The target is the plasmid stabilization system protein ParE from Flavobacteriaceae.

Target sequence: MSYNTVASSLANTSYLNNIEYLDLYWSEKEIVRFIKKTEAIISVLKEAPKTFKTWHVDTTIHCIEIEKQITLYYEIQENTVYLLLFFTNHQNPEKLQELLLG

Starting minibinder sequence: SLRLELYRSAFKFLMSTPPSSEIQEYYQKLFLAALDAGDPAAAIEVVKRFANEPSISEDMRENLRLFYRILERLHEKEQKKKKKKK

Predicted starting complex, target first:
């Protein structure tokens, strides 16, 4: 394995908040799909983290839609992939910049 | 079942970042054993006990609290579906 993955506190919290969002507004199938797709994407990141596109606001950050409802933002430093945020896509885009850039 | 696989995978994600510790390994074993026994209520109780460990970080504690509340809701929905069908 070429890269380690590390989830920030925000990434862990937003992962769980998205499970709750899917439970409230969607169904169990969407929850399972989100969890399984996340596992698959992390497996790709461990081997080829530059596979997915960069975020137009800050090109050091990469992004990938896990579901139509949820996008993962991450960055790469040396041999570590830092998972930054699982963003619920219906939210205000201004919120995204606040969460990632502060 | 599909729900037990979901619980296992979400817990694995949450445990993947911090360095392993004796406390974390202990609760991981208990959680997985409860799921292997087909007992999601016991698995939820394990997460509650883990969240009350004095030695874990506040970030970990907050995530575990959120996690077991989510699991409780999912479990309650499953129990309601079983009662309706019976």
């Amino acid at each position: 394995m070429s890269y380690n993955t590390v989830a920030s506190s925000l990434a862990n919290t937003s992962y769980l908040n998205n499970i709750e969002y899917l439970d409230l507004y969607w169904s169990e199938k969407e929850i399972v799909r989100f969890i399984k797709k996340t596992e698959a994407i992390i497996s790709v990141l461990k081997e080829a983290p530059k596979t997915f596109k960069t975020w137009h606001v800050d090109t050091t950050i990469h992004c990938i839609e896990i579901e139509k409802q949820i996008t993962l933002y991450y960055e790469i430093q040396e041999n570590t992939v830092y998972l930054l945020l699982f963003f619920t896509n219906h939210q205000n885009p201004e919120k995204l910049q606040e969460l990632l850039l502060g | 079942s599909l729900r037990l696989e979901l619980y296992r995978s979400a817990f694995k994600f949450l445990m993947s970042t911090p360095p392993s510790s004796e406390i974390q390994e202990y609760y991981q074993k208990l959680f997985l054993a409860a799921l292997d026994a087909g007992d999601p209520a016991a698995a939820i109780e394990v997460v509650k006990r883990f969240a009350n460990e004095p030695s874990i970080s506040e970030d970990m504690r907050e995530n575990l609290r959120l996690f077991y509340r989510i699991l409780e809701r999912l479990h309650e929905k499953e129990q309601k579906k079983k009662k309706k069908k019976k």

All structures and outcomes described here come from computational prediction, not from measurement.

## Variant 1: A10H/F13R

In the binder's first helix, A10 grazes target Y15, I19 and I35, while F13 rests against target Y15, I42, L83 and F86. The variant is predicted to bind much worse than the starting design. H10 lies against target L16 instead, and R13 forms a salt bridge with target E39 but leaves Y15, L83 and F86. Both substitutions bring polar groups to a largely hydrophobic surface, which probably costs more than the salt bridge returns.

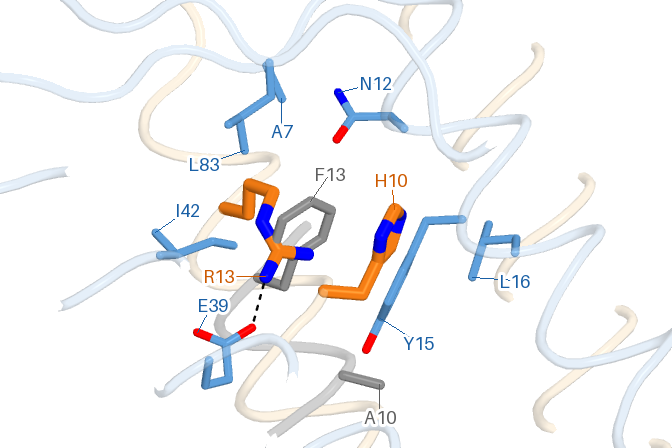
F13R and A10H (old side chains gray, new ones orange) with target residues in blue, including Y15, L16, E39 and I42. Dashes in these pictures mark polar contacts in a single prediction; only those that persist from model to model count as bonds in the text.

## Variant 2: F13I/S21P

F13 again gives up its ring beside target Y15 and F86, and loop residue S21 has no stable target contact. A much weaker binder is expected, and the complex cannot be modelled reliably. The β-branched isoleucine may fit poorly, or proline may distort the loop; the two effects are not separated.

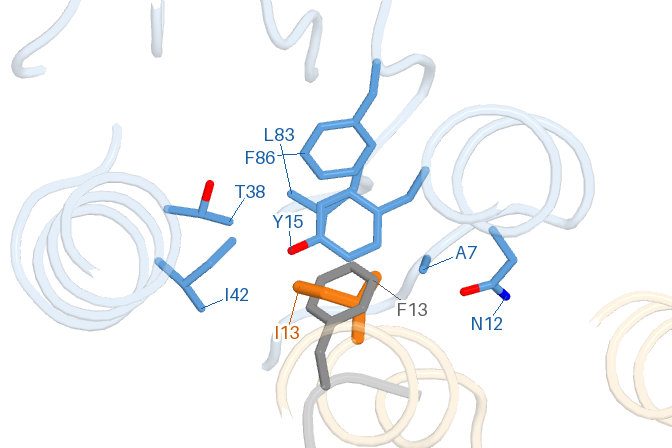
F13I with target residues including Y15, I42, L83 and F86.

## Variant 3: L6Q/A10M

Both positions are in helix 1, where L6 contacts target I31, V32 and I35, and A10 only just reaches target Y15, I19 and I35. This variant is predicted to bind far better and becomes the incumbent. Q6 retains V32 and I35, and M10 now fits against Y15, I19 and I35. The long, flexible methionine plausibly fills hydrophobic space that alanine left empty, although its contribution is not isolated from that of Q6.

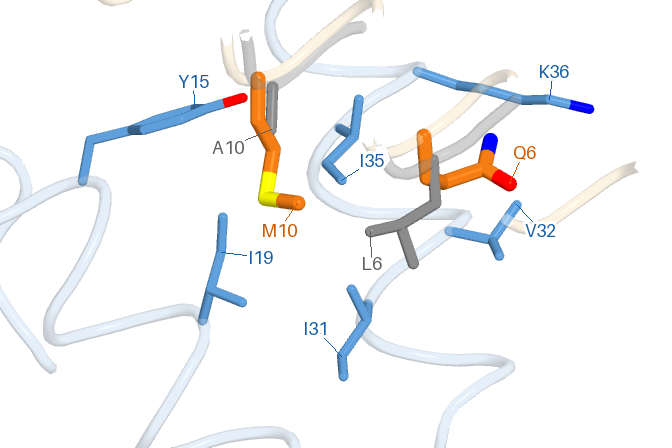
L6Q and A10M with target residues including Y15, I19, V32 and I35.

## Variant 4: M10F/N63W/I70R/K81G

M10 occupies the target's Y15/I19/I35 patch. In helix 4, N63 hydrogen-bonds to target T13, I70 lies against target L16 and E20, and K81 pairs with target E28. The variant is expected to be a far weaker binder than the incumbent, with no dependable binding geometry. Every substitution alters an interface residue, so none can be singled out.

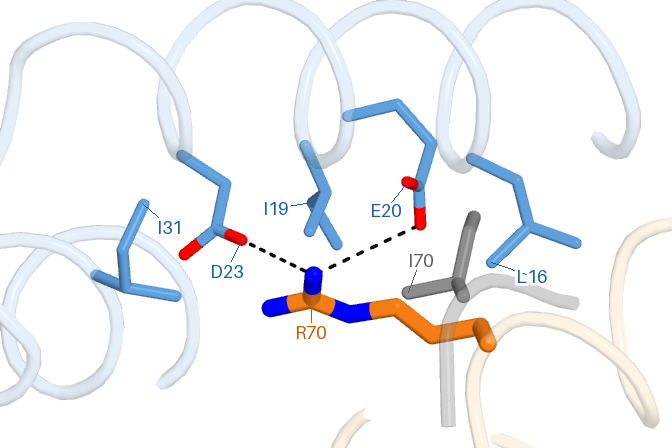
I70R with target L16, I19, E20, D23 and I31.

## Variant 5: S9A/M10F

Binder S9 hydrogen-bonds to target E39, and its neighbor M10 contacts target Y15, I19 and I35. The pair is predicted to bind much worse, and the binder's placement becomes uncertain. M10F is shared with variant 4, suggesting that a rigid ring does not fit where methionine does, though the missing serine hydroxyl could also contribute.

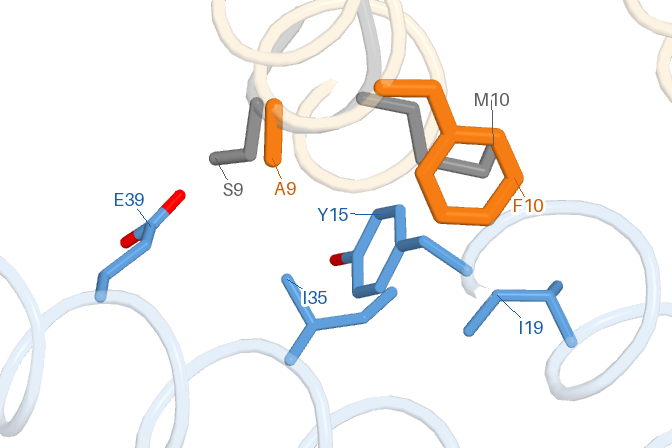
M10F and S9A with target Y15, I19, I35 and E39.

## Variant 6: R3S/E5S/P18E/Q24E

R3, near the binder's N-terminus, forms a salt bridge with target E28. Loop residue P18 brushes target T5, while E5 and Q24 make no lasting contact. Predicted binding is essentially unchanged, and the incumbent stays. None of the new residues engages the target, so the R3 salt bridge appears dispensable.

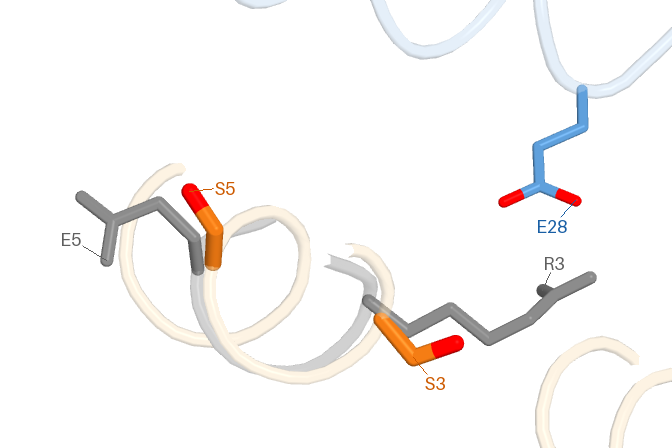
R3S and E5S with target E28.

## Variant 7: M10A/L14Y/N63T/I70L

In helix 1, M10 contacts target Y15, I19 and I35, and L14 contacts target N12 and L16. In helix 4, N63 bonds to target T13, and I70 meets target L16 and E20. The result is expected to be a much weaker binder. A10 hardly reaches Y15 and I19, Y14 keeps only N12, T63 loses the hydrogen bond, and L70 shifts to I19. Emptying the methionine site while thinning the cover over target L16 likely explains the loss.

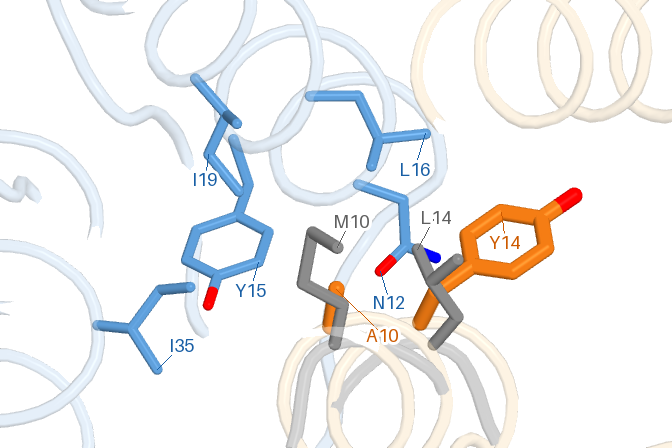
L14Y and M10A with target N12, Y15, L16, I19 and I35.

## Variant 8: L66M/K77L

Along helix 4, L66 sits against target L16, and K77 forms a salt bridge with target D23. The variant is predicted to bind far worse and yields no trustworthy complex. Leucine cannot balance the charge of D23, which makes K77L the more obvious suspect, but L66M is not cleared.

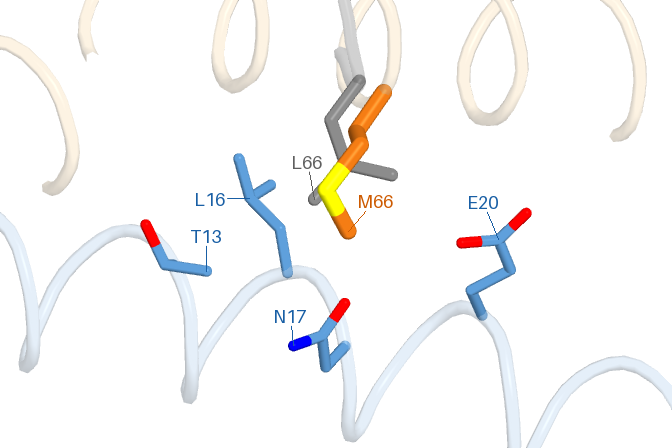
L66M with target T13, L16, N17 and E20.

## Variant 9: R3Q/L14F

R3 pairs with target E28, and L14 contacts target N12 and L16 from helix 1. A weaker binder is expected. Q3 leaves the target, whereas F14 keeps both of leucine's neighbors. Because variant 6 tolerated the loss of R3, L14F is the likelier cause, although the contacts do not show why.

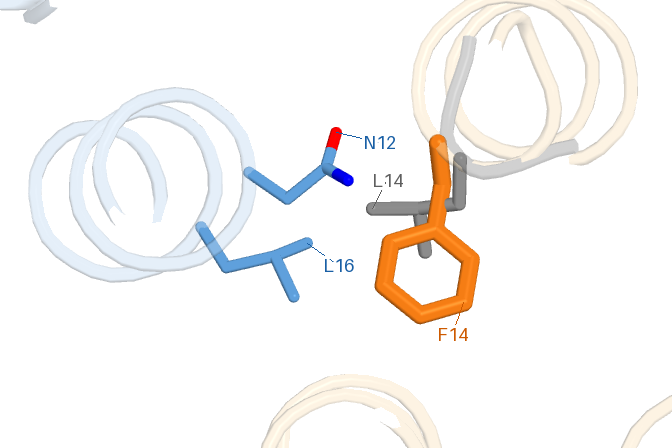
L14F with target N12 and L16.

## Variant 10: Q6D/F13L

In helix 1, Q6 lies against target V32 and I35, and F13 against target N12, Y15, I42, L83 and F86. The variant is predicted to bind about as well as the incumbent and is not retained. D6 trades its packing for a salt bridge with target K36, and L13 keeps Y15 and F86. Position 13 apparently does not require a ring, though the two substitutions could offset each other.

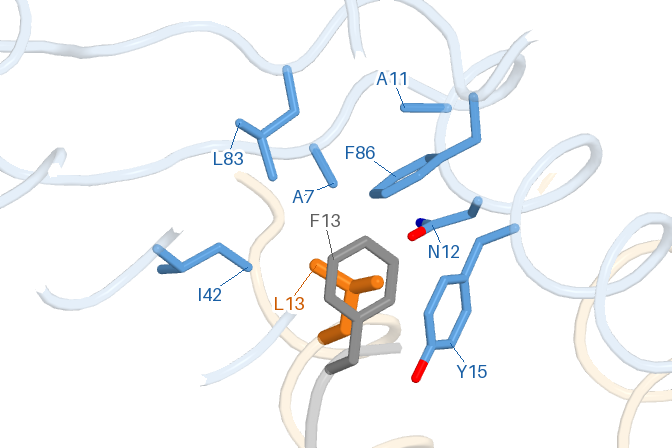
F13L with target residues including Y15, I42, L83 and F86.

## Variant 11: F67H/K77F

F67 is among the helix 4 residues covering target L16, and K77 pairs with target D23. This variant is expected to be a much weaker binder, and its position on the target is unresolved. As in variant 8, a hydrophobic residue replaces the lysine facing an aspartate. Histidine also brings polarity next to L16, so either change could be responsible.

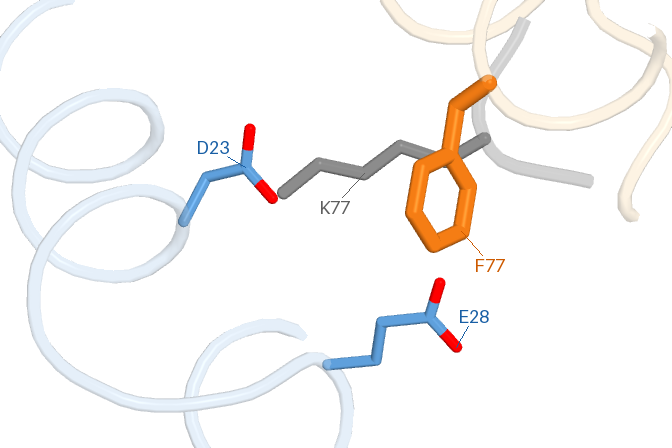
K77F, laid onto the earlier design's pose, with target D23 and E28.

## Variant 12: F13L/L30K/K81R/K82R

F13 contacts target N12, Y15, I42, L83 and F86, and K81, late in helix 4, pairs with target E28. L30, in helix 2, and K82 have no persistent target contacts. The variant is predicted to bind better and becomes the incumbent.

L13 meets target A7, Y15 and F86, R81 keeps the E28 salt bridge, and K30 and R82 stay off the interface. Binder L14 loses target L16, but new hydrogen bonds link the L13 and L14 backbones and T17 to target N12, and binder S16 to the target A7 backbone. The smaller leucine may let the end of helix 1 settle closer. However, F13L brought no gain alongside Q6D, so the credit belongs to the combination.

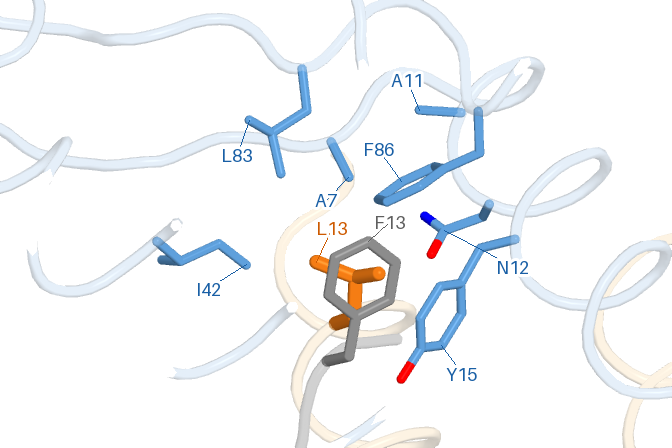
F13L with target residues including A7, N12, Y15 and F86.

## Variant 13: R3K/R73W

R3 now only skims target E28. R73, in helix 4, lies against target D23 and L24 and forms a salt bridge with D23. The variant is predicted to bind much worse. K3 pairs with E28, while W73 contacts target D23 and I31, offering D23 only a neutral hydrogen bond. The binder's hydrogen bonds from S9 to target E39 and from L14 to target N12 also disappear. Since position 3 has tolerated change, the bulky, uncharged tryptophan is the probable cause.

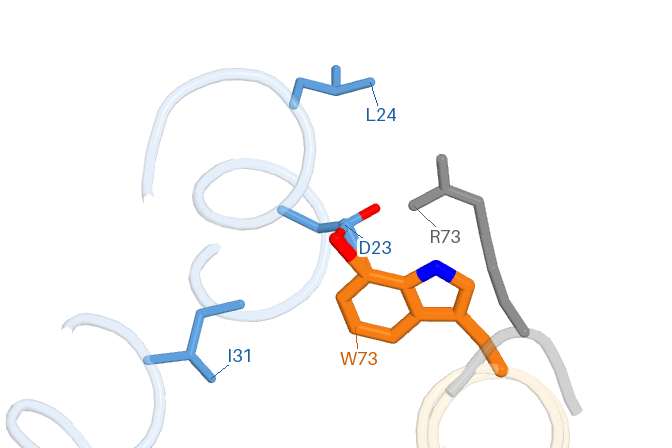
R73W with target D23, L24 and I31.

## Variant 14: S1E/L66F/I70K/R81H

S1 makes no stable target contact. In helix 4, L66 and I70 both cover target L16, I70 also touches target E20, and R81 pairs with target E28. A far weaker binder is expected, with no reliable docking arrangement. As in variant 4, a charged residue at position 70 may sit badly beside L16, but the larger F66 and the loss of arginine are also candidates.

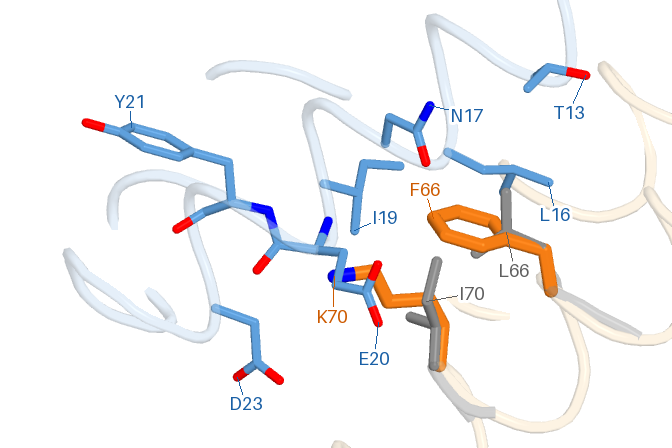
I70K and L66F, laid onto the earlier design's pose, with target residues including L16, I19 and E20.

## Variant 15: S1R/T17L/L66W/I70R

S1 is off the interface, and loop residue T17 hydrogen-bonds to target N12 and the target A7 backbone. L66 and I70 lie over target L16. The variant is predicted to bind much worse, and the modelled complex is too uncertain to interpret. Leucine lacks the threonine hydroxyl, and the helix 4 substitutions again put bulk and charge beside L16; both plausibly contribute.

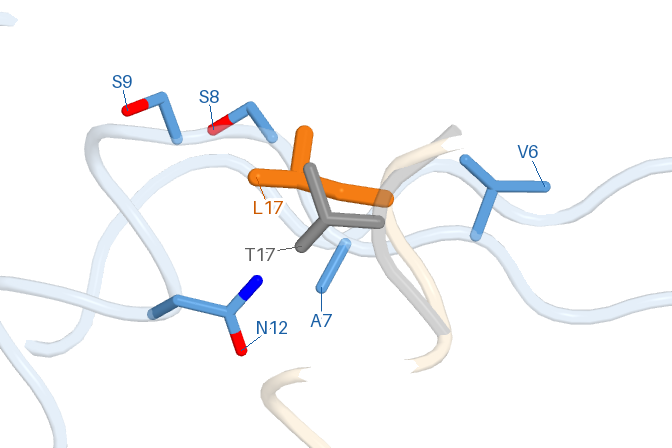
T17L with target V6, A7, S8, S9 and N12.

## Variant 16: S9A/L13Y/L66Y/R69M

In helix 1, S9 bonds to target E39, and L13 contacts target A7, N12, Y15 and F86. In helix 4, L66 meets target L16, and R69 pairs with target E20. This combination is expected to be a weaker binder.

Y13 reaches target I42 and bonds to N12, and Y66 adds hydrogen bonds to target N17 and E20. However, A9 and M69 make only glancing contacts, and the hydrogen bonds that binder L14, S16 and T17 gained in variant 12 are lost. A ring at position 13 may hold this end of the helix away, as phenylalanine perhaps did.

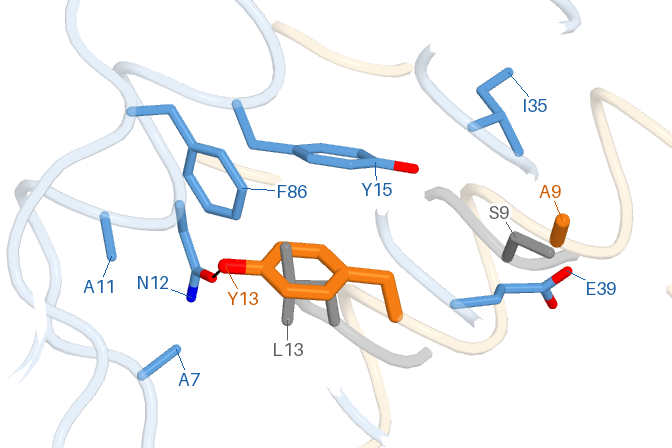
L13Y and S9A with target residues including A7, N12, Y15, E39 and F86.

## Variant 17: R3Q/S9A

R3 is in marginal contact with target E28, and binder S9 hydrogen-bonds to target E39. The variant is predicted to bind much like the incumbent, which is kept. Q3 is off the target, A9 only brushes target I35 and E39, and M10 loses its contact with I35. The serine hydrogen bond therefore seems optional, which points more firmly to M10F in variant 5, albeit in a different background.

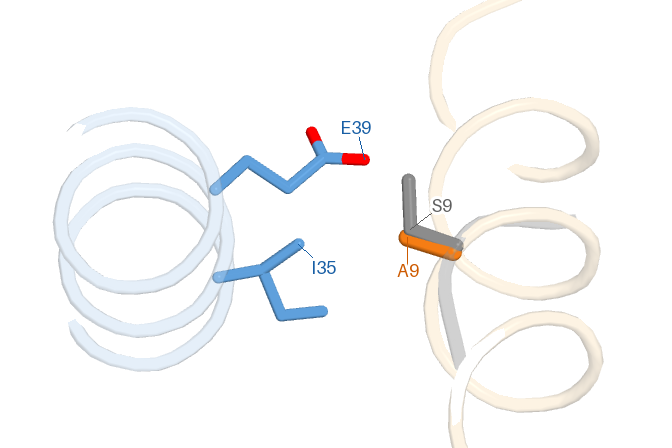
S9A with target I35 and E39.

## Variant 18: R73F/R81N

These helix 4 arginines form salt bridges, R73 with target D23 and R81 with target E28; R73 also contacts target L24. The variant is predicted to bind worse. F73 scarcely reaches D23, and N81 leaves the target. Together with variant 13, this suggests that the acidic side of the site favors positively charged partners over aromatic ones.

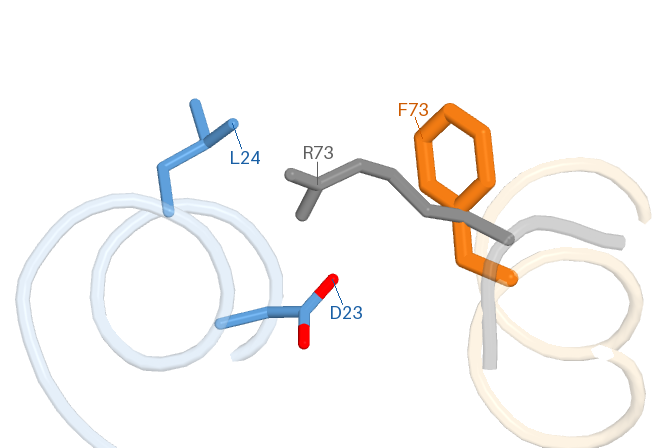
R73F with target D23 and L24.

## Variant 19: L2V/L13Q

Near the binder's N-terminus, L2 grazes target V32. L13 contacts target A7, Y15 and F86, and its backbone bonds to target N12. No clear change in binding is predicted, and the incumbent stays. V2 rests against V32, while Q13 keeps Y15 and the backbone bond and adds a side-chain hydrogen bond to N12. That bond may compensate for the lost hydrophobic contact, so position 13 seems able to accept a neutral polar residue.

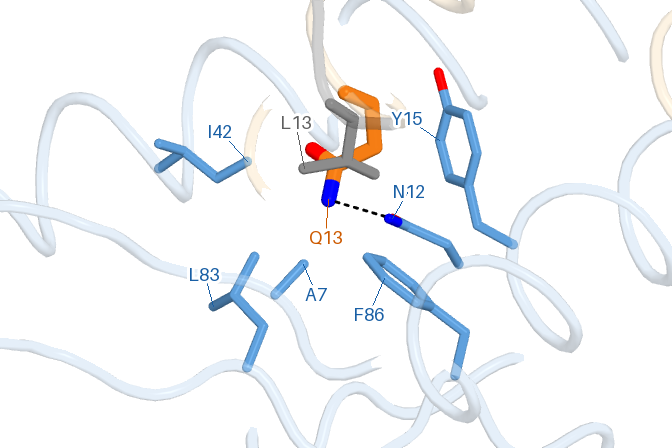
L13Q with target residues including A7, N12, Y15 and F86.

## Final design and target preferences

The best design is variant 12, which carries L6Q/A10M/F13L/L30K/K81R/K82R relative to the start. It is predicted to bind far better than the starting design, and its interface is modelled with confidence.

Final sequence: SLRLEQYRSMFKLLMSTPPSSEIQEYYQKKFLAALDAGDPAAAIEVVKRFANEPSISEDMRENLRLFYRILERLHEKEQKRRKKKK

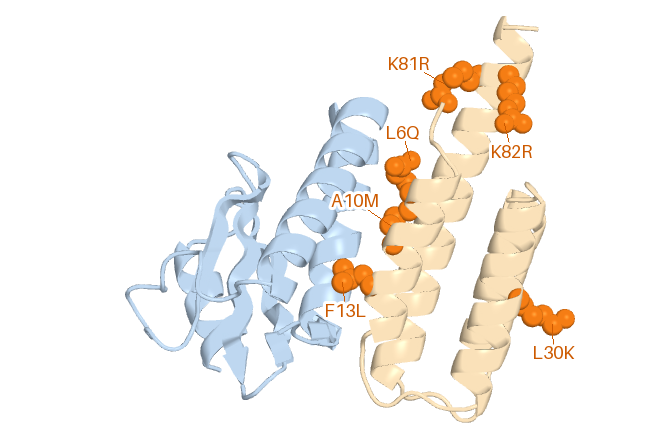
The final complex, with the target pale blue, the binder pale orange and side chains that differ from the start as orange spheres.

On binder helix 1, the predictions favor a flexible hydrophobic residue at position 10, with methionine filling the target's Y15/I19/I35 patch. Variants with alanine, histidine or phenylalanine there fare poorly. Position 13, beside target Y15 and F86, suits leucine or glutamine and accommodates phenylalanine, whereas arginine, isoleucine and tyrosine appear only in variants predicted to bind worse. Leucine is preferred to a ring at position 14, and the best design uses S16 and T17 to hydrogen-bond with the target around A7 and N12.

On helix 4, the predictions favor keeping N63 against target T13 and the hydrophobic L66, F67 and I70 over target L16. They also favor basic residues at 69, 73, 77 and 81, facing target E20, D23 and E28. Extra bulk or charge around L16 and hydrophobic replacements opposite D23 are best avoided. Binder positions 2, 3, 5, 6 and 9 appear more forgiving. Because every variant combines substitutions, these preferences are inferences, strongest where several variants agree.